# Fitting a nanobody to a sulfur carrier protein

How can one binding surface cover exposed hydrophobic side chains, accommodate the charges around them and satisfy the backbone polar groups of nearby loops? That is the problem posed by this site on the bacterial molybdopterin synthase sulfur carrier subunit.

Target sequence: MLRIRFFGSIREQLQTSSIDVEYAGEETVSDLMAKLIEKGERWLILEEQDVLVAVNMTLCGKDAVINSGDELAFFPPVTGG

Starting nanobody (VHH): DVQLVESGGGLVQAGGSLRLSCAASGFTLSEYDMYWGRQAPGKGREWVSGIDAGDDFIAYASSVKGRFTISRDNAKNTLYLQMNNLKPEDTALYYCAKDNDGRSDEPLYWGQGTQVTVSS

Predicted starting complex, target first:
């Protein structure tokens, strides 16, 4: 199982603060994001914004490796002024 | 009106500590996801730490994890960043930010920033 938390505008657009998903052998964060985006509709926010991701409470790139039991969080992009 | 006022920055030697404060007004801080970001000279703004509205989840950039601690005092409506074991590479203008009510075009509301300078 993976726990996925959503923050800020992402949480508001998804109308969900967290979900649990079955770990199906996804190799990276980007692989997981592609599966979430396939849900369509509100989930398209994950490809429309350049979101930030943390794995196990550490900010990382979308090529970061994920494993069963990991906790992910998606954050709104940091906008330069 | 929403305001975020950062303070507590300054000049400190490497290995030292500072605690930044972000005083919030015009909203109840505990109801929103809150963040710290920083901008070093000649670089873009970088995400440092975040805390969700319920204090259920806290995350840090890898470069600061184990050294920095985000917290808030709801009675004072104030967000904090405790910075320990400071390094010259931590020199930056530090900003706090409020989640901007789900707006996708302007997702964060930023304060004016407080300067932290770490000398070797």

Every structure and binding effect here comes from computation, not measurement. Numbering is sequential along each chain and follows no antibody scheme. Each variant makes replacements in the baseline, the best binder so far, and is compared with it.

## Variant 1

Binder Phe57 lies against target Arg5, Phe7, Met57, Glu71 and Ala73. In CDR3, Ser104 bonds to target Gln49, Pro107 meets target Pro76 and Pro77, and Leu108 grazes the latter. What follows from F57A, S104T, P107Y and L108N?

Prediction: The variant underperforms in silico, with no reliable binding geometry. Losing the widely contacting ring at 57 is one plausible cause.

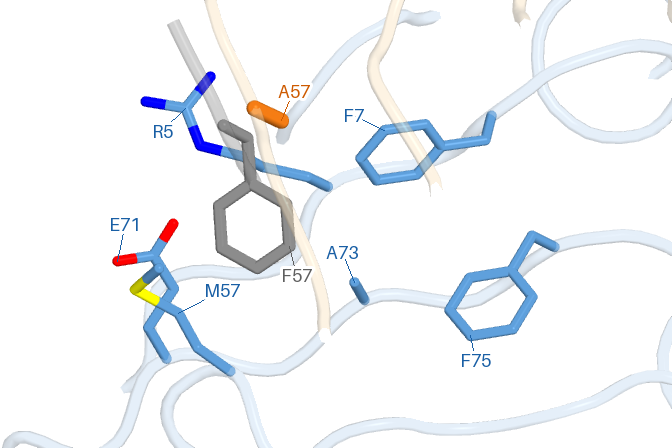
F57A near target Arg5, Phe7 and Met57, with the old side chain gray, the new orange and target residues blue. Only one of the repeated predictions is pictured each time, with dashes for its possible hydrogen bonds; some don't hold up in repeat predictions, and the text doesn't count them.

## Variant 2

Binder Arg103 skims target Ser9, while the backbone of binder Ser104 hydrogen-bonds to target Gln49. What do R103D and S104Y do?

Prediction: Computed affinity is about level, and neither replacement is kept. Asp103 still skims target Ser9, and Tyr104 rests against target Gln49, perhaps trading the hydrogen bond for comparable packing.

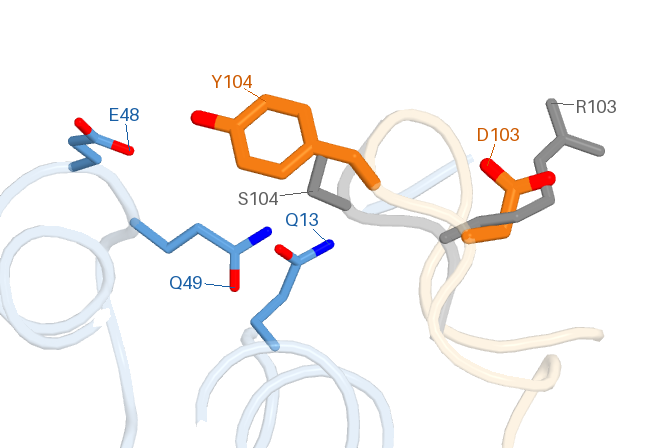
S104Y and R103D with target Gln13, Glu48 and Gln49.

## Variant 3

Binder Asp52 touches target Phe7, and binder Ala59 target Met57. Binder Asp99 contacts target Gly8 and Ser9, near the like charge of target Glu12. How do D52V, A59F and D99N fare?

Prediction: Modelled binding hardly changes, so the baseline stays. Val52 keeps its contact and Phe59 adds target Leu59 and Phe75, but Asn99 only grazes target Gly8, and binder Asp33, Tyr35 and Arg45 lose interactions. Gains and losses may cancel.

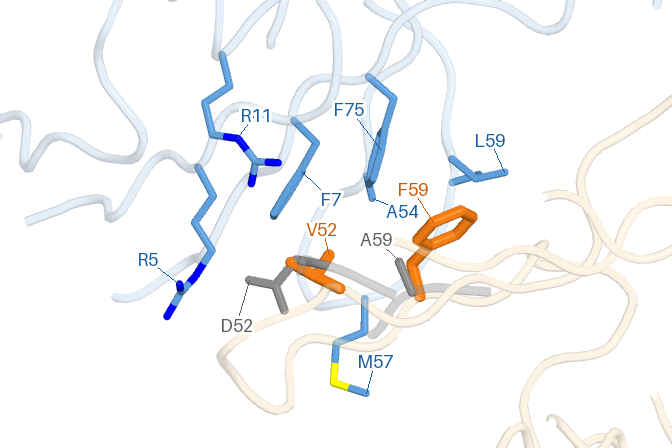
A59F and D52V with target Phe7, Met57, Leu59 and Phe75.

## Variant 4

Binder Asp33 touches target Phe7, bonds to the target Gly8 backbone and salt-bridges target Arg11. Binder Asp52 and Asp99 adjoin the same stretch, and binder Gly102 brushes target Ser9, Glu12 and Gln13. What about D33E, D52G, D99T and G102L?

Prediction: Computed affinity falls, and the binder's placement is uncertain. Glutamate preserves the charge at 33, but its extra length may misalign the polar bonds.

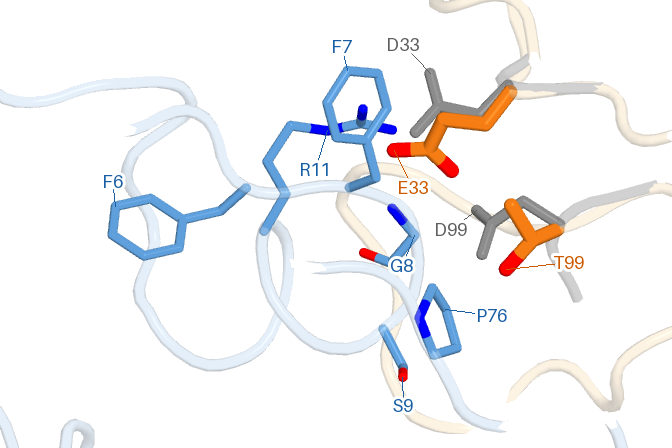
D33E and D99T overlaid on the baseline pose, with target Phe7, Gly8, Ser9 and Arg11.

## Variant 5

Binder Asp99 and Gly102 both sit near target Glu12. What happens when D99N removes a negative charge and G102K adds a positive one?

Prediction: The pair is expected to reduce affinity, and no dependable complex emerges. Since D99N is tolerated in variant 3, albeit in different company, suspicion falls on lysine's bulk or the loss of glycine's flexibility.

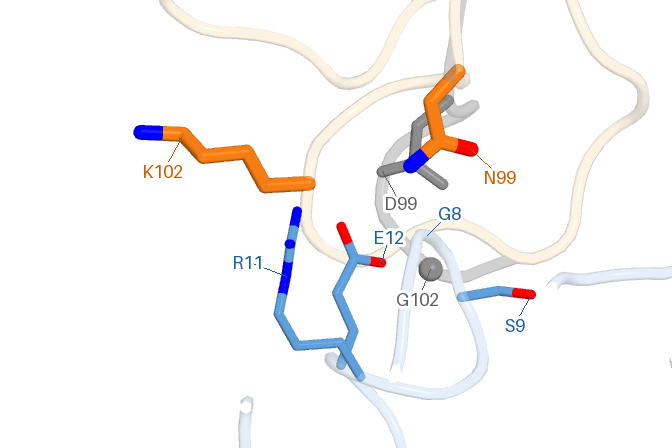
D99N and G102K with target Gly8, Ser9 and Glu12.

## Variant 6

In CDR1, Asp33 pairs with target Arg11 and Tyr35 leans on target Phe75. What is the effect of D33N and Y35L?

Prediction: They are predicted to destabilize the complex, leaving the new contacts unresolved. Asparagine cannot form a salt bridge and leucine lacks an aromatic face; either could matter.

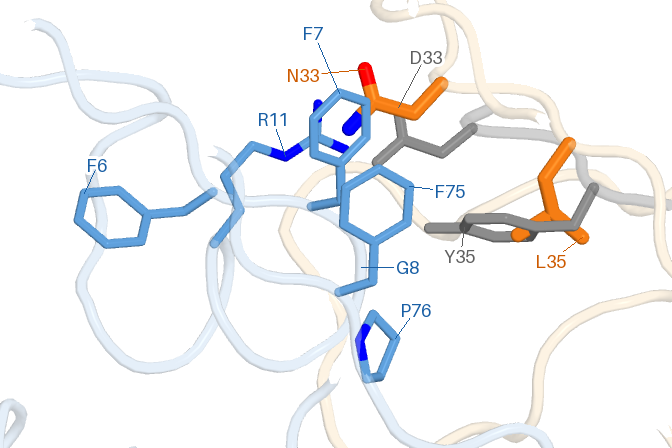
D33N and Y35L with target Phe7, Arg11 and Phe75.

## Variant 7

Binder Phe57 covers the patch around target Phe7 and Met57, and binder Ser104 bonds to target Gln49. How do F57H and S104N compare?

Prediction: This variant underperforms in silico and cannot be placed reliably. Histidine may be too small and polar for the patch, although S104N could contribute.

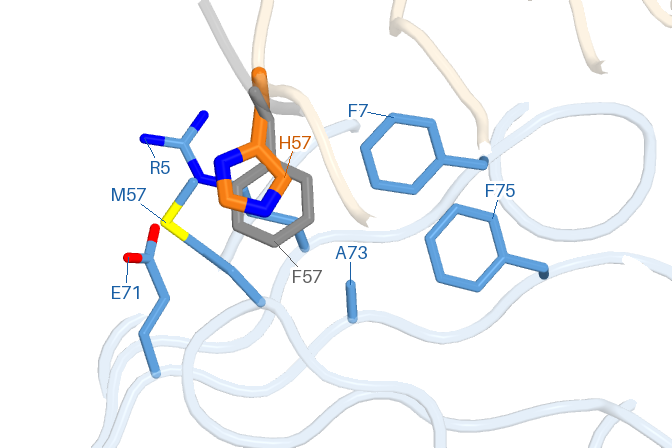
F57H overlaid on the baseline pose, with target Arg5, Phe7 and Met57.

## Variant 8

Binder Phe57 and Ser104 have those same partners, while binder Glu106 has no lasting contact. What comes of F57Y, S104Y and E106N?

Prediction: Computed affinity rises, and all three replacements enter the baseline. Tyr57 retains the patch and adds target Phe75. Tyr104 keeps the backbone bond, packs against target Ile45 and Gln49, and hydrogen-bonds to target Glu48. Asn106 stays unengaged. The tyrosines plausibly extend the interface, though S104Y brings no net gain in variant 2.

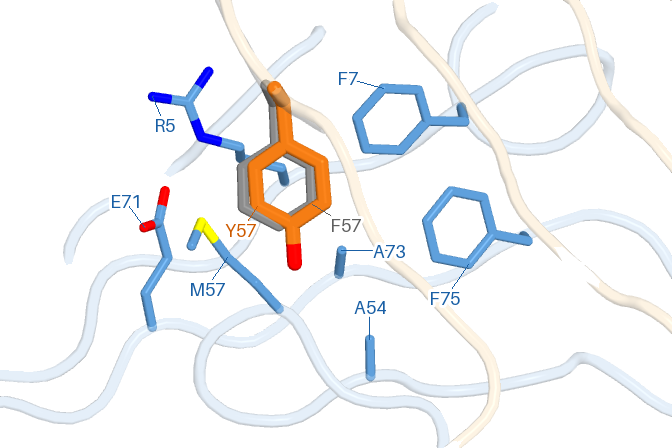
F57Y with target Arg5, Phe7, Met57 and Phe75.

## Variant 9

Binder Asp52 touches target Phe7, while binder Pro107 and, marginally, Leu108 meet the target's Pro76–Pro77 segment. Where do D52I, P107G and L108D lead?

Prediction: They are predicted to diminish binding, with no trustworthy pose. Glycine removes proline's packing surface and rigidity, which may loosen CDR3.

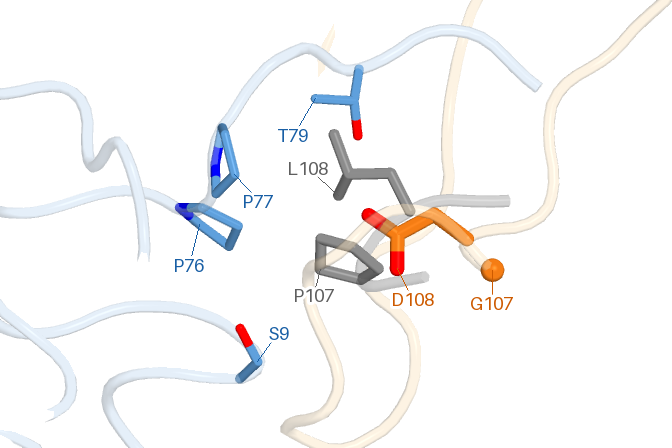
P107G and L108D overlaid on the baseline pose, with target Pro76 and Pro77.

## Variant 10

Binder Tyr35 and Ala59 both contact target Phe75, and the alanine also meets target Met57. What do Y35I and A59I bring?

Prediction: Modelled affinity falls, and the arrangement is unclear. Branched isoleucine may fit poorly at either site. As in variant 6, an aliphatic residue may be no substitute for the ring at 35.

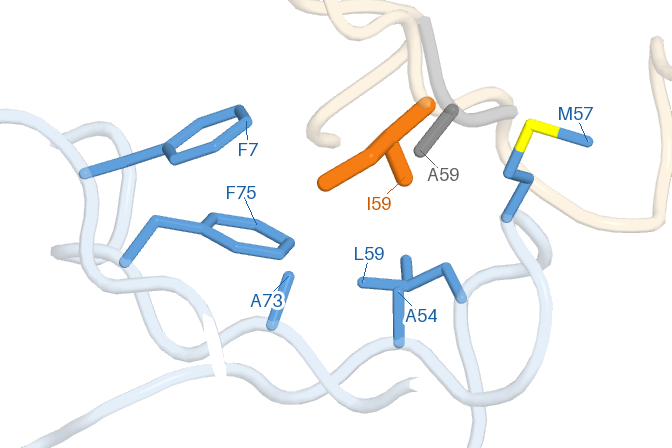
A59I with target Met57, Leu59 and Phe75.

## Variant 11

Glu31 in CDR1 has no steady partner, and Ile58 in CDR2 only brushes target Met57. How does the binder respond to E31D and I58R?

Prediction: The pair outperforms the baseline in silico and is carried forward. Neither residue gains contacts. Elsewhere, binder Trp110 bonds to the target Thr79 backbone and binder Tyr57 loses target Phe75. These shifts do not clearly explain the gain.

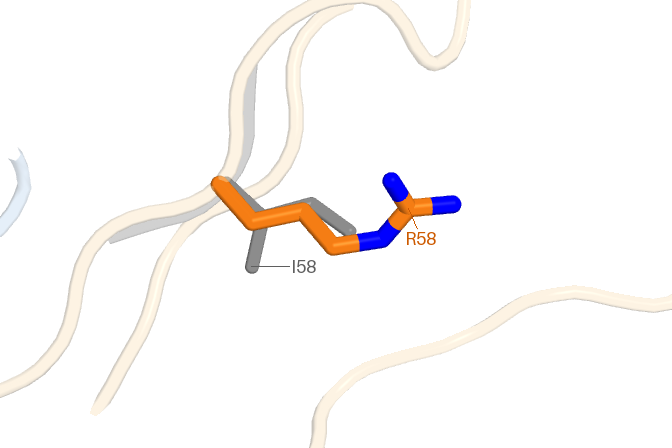
I58R, with no target residue close enough to draw.

## Variant 12

Binder Tyr57 covers the patch around target Phe7. Binder Asp56 and Arg103 graze target Arg5 and Ser9 respectively, and binder Ala53 is unengaged. What follows from A53D, D56E, Y57N and R103D?

Prediction: Computed affinity falls sharply, without a credible binding mode. Losing the ring is the likeliest cause, since the other positions contribute little contact.

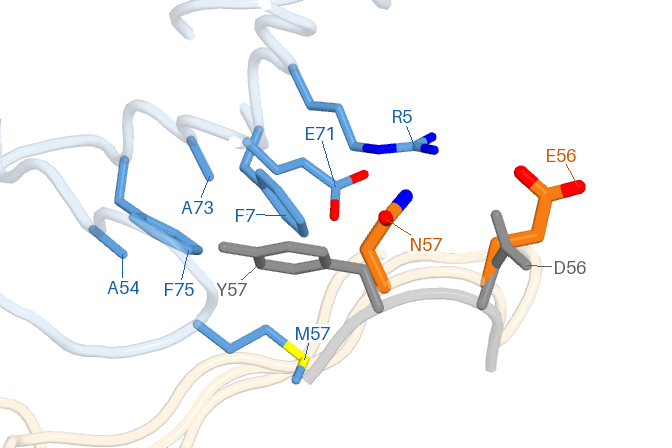
Y57N and D56E with target Arg5, Phe7 and Met57.

## Variant 13

Binder Leu29, Ala53 and Asp105, one in each CDR, lack steady contacts, and binder Arg103 skims target Ser9. What about L29F, A53L, R103N and D105R?

Prediction: Together they are predicted to boost binding greatly, and all join the baseline. Leu53 grazes target Arg11 and Arg105 brushes target Thr79 and Gly80, while Phe29 and Asn103 have no steady partners.

Binder Tyr35 shifts from target Phe75 to Phe7 and Pro76, binder Trp110 loses its hydrogen bond, and binder Asp101 approaches the like-charged target Glu12. These mixed changes leave the large gain poorly explained; altered loop shape is one possibility.

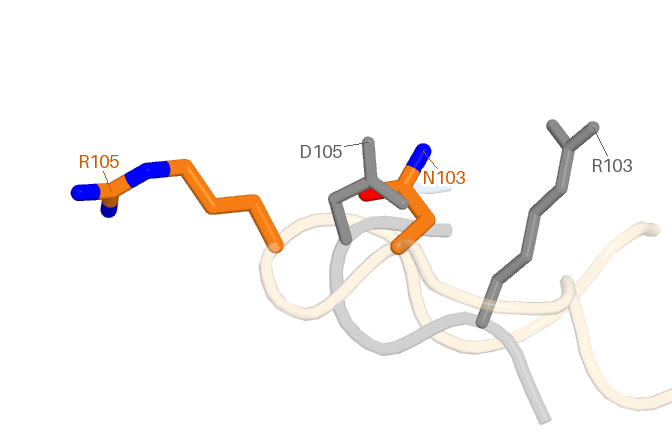
D105R and R103N, with no target residue close enough to draw.

## Variant 14

Binder Asp33 holds its salt bridge to target Arg11, while binder Asp101 and Gly102 lie near target Glu12. How do D33W, D101K and G102Y fare?

Prediction: They are expected to reduce affinity severely, and no convincing pose remains. Any relief of repulsion at 101 is probably outweighed by losing the salt bridge or adding bulk at 33 and 102.

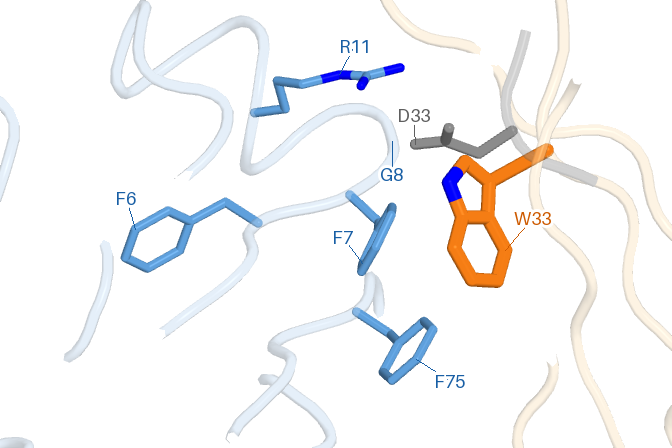
D33W with target Phe7, Gly8 and Arg11.

## Variant 15

Binder Tyr57 now supplements its packing with a bond to the target Met57 backbone, and binder Tyr104 bonds to target Gln13 and Gln49. Binder Leu53 and Arg58 graze target Arg11 and Met57 respectively. What do L53F, Y57N, R58K and Y104T do?

Prediction: The variant underperforms by a wide margin in silico. Phe53 packs against target Arg11, Lys58 changes little, and binder Gly102 gains a backbone bond to target Glu12. Asn57 hydrogen-bonds to target Arg5 but otherwise retains only target Phe7, which binder Tyr35 loses. Thr104 merely brushes target Gln13. The new interactions apparently cannot make up for two tyrosines.

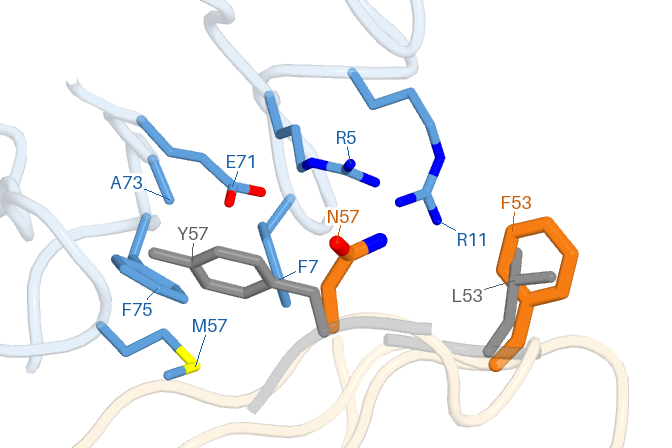
Y57N and L53F with target Arg5, Phe7 and Arg11.

## Variant 16

Binder Asp33 and Tyr57 both touch target Phe7 and make polar bonds nearby. What results from D33L and Y57L?

Prediction: They are predicted to destabilize the complex strongly, leaving its geometry undetermined. Leucine offers hydrophobic surface but no side-chain salt bridge or hydrogen bond, so greasiness alone seems insufficient.

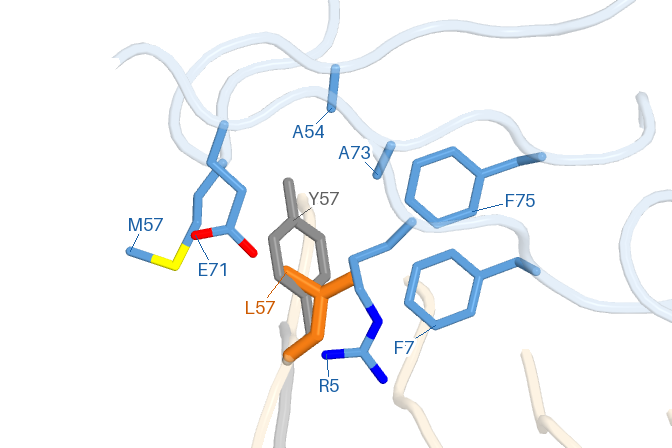
Y57L with target Arg5, Phe7 and Met57.

## Variant 17

Binder Leu53 grazes target Arg11, and binder Tyr104 bonds to target Gln13 and Gln49. Binder Asn106 now touches target Gly80 and bonds to the target Gly81 backbone. How do L53G, Y104P and N106E compare?

Prediction: Computed affinity falls. Gly53 loses contact, while Pro104 and Glu106 only skim target Gln49 and Gly81 respectively. Binder Tyr35 returns to target Phe75, and binder Tyr57 loses its hydrogen bond. Proline's inability to donate hydrogen bonds may matter, and the target's terminal carboxylate may repel glutamate.

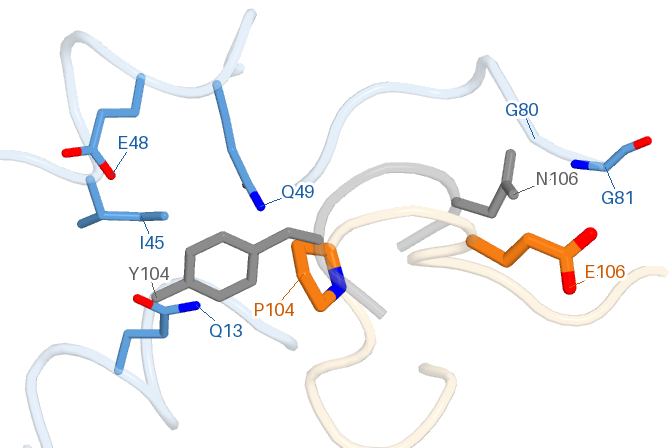
Y104P and N106E with target Gln13, Gln49, Gly80 and Gly81.

## Variant 18

Binder Tyr57 spans the patch around target Phe7, binder Asp101 neighbours target Glu12, and binder Asn106 holds the target's tail. What comes of Y57P, D101Y and N106E?

Prediction: They are predicted to diminish binding substantially, with no reliable placement. Proline removes the aromatic surface and may distort CDR2, while N106E may again weaken the hold on the tail.

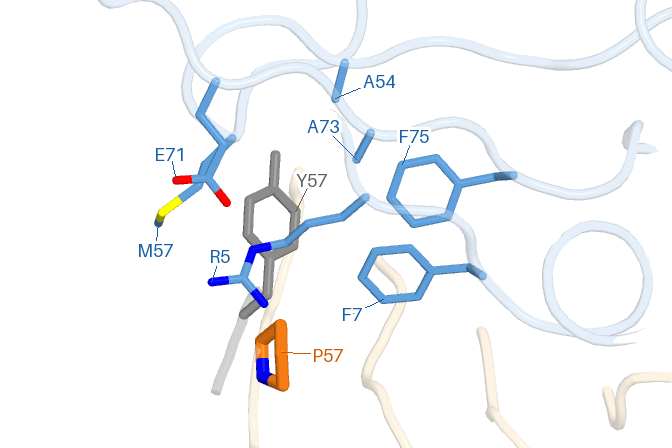
Y57P with target Arg5, Phe7, Met57 and Ala73.

## What the target asks of a binder

Variant 13 is the best overall, far outperforming the start in silico with a confidently modelled interface. It carries L29F, E31D, A53L, F57Y, I58R, R103N, S104Y, D105R and E106N.

Final sequence: DVQLVESGGGLVQAGGSLRLSCAASGFTFSDYDMYWGRQAPGKGREWVSGIDLGDDYRAYASSVKGRFTISRDNAKNTLYLQMNNLKPEDTALYYCAKDNDGNYRNPLYWGQGTQVTVSS

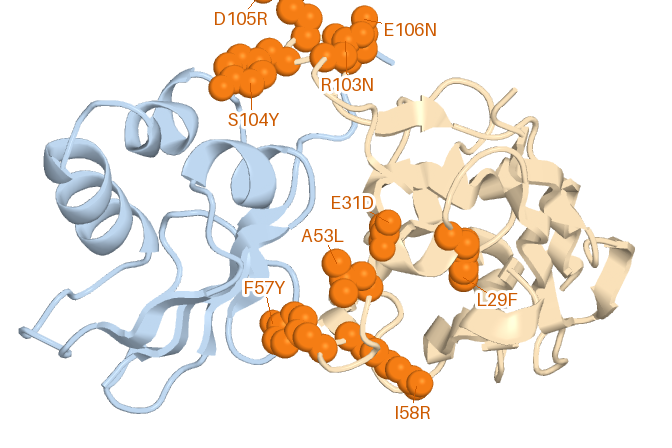
The final complex, with the target pale blue, the binder pale orange and side chains that differ from the start as orange spheres.

Because replacements always come in groups, individual preferences are inferences. The predictions favor a large aromatic residue at binder position 57, over target Phe7 and Met57, and aspartate at 33, facing target Gly8 and Arg11. They also favor binder Tyr35 and Pro107 against target Pro76, tyrosine at 104 near target Gln13 and Gln49, and a neutral amide at 106 beside the target's tail.

The binder's unaltered framework carries much of the remaining interface. Its Trp47 and Trp110 cover hydrophobic surface around target Val78, its Tyr60 pairs backbone to backbone with target Met57 and Leu59, and its Lys65 bonds to target Asn56 and Thr58.

The predictions disfavor variants that shrink or remove the rings at binder positions 35 and 57, replace Asp33 or Pro107, enlarge Gly102, or restore glutamate at 106. They favor keeping this core while varying its rim, where the largest predicted gain arises from residues that make little direct contact.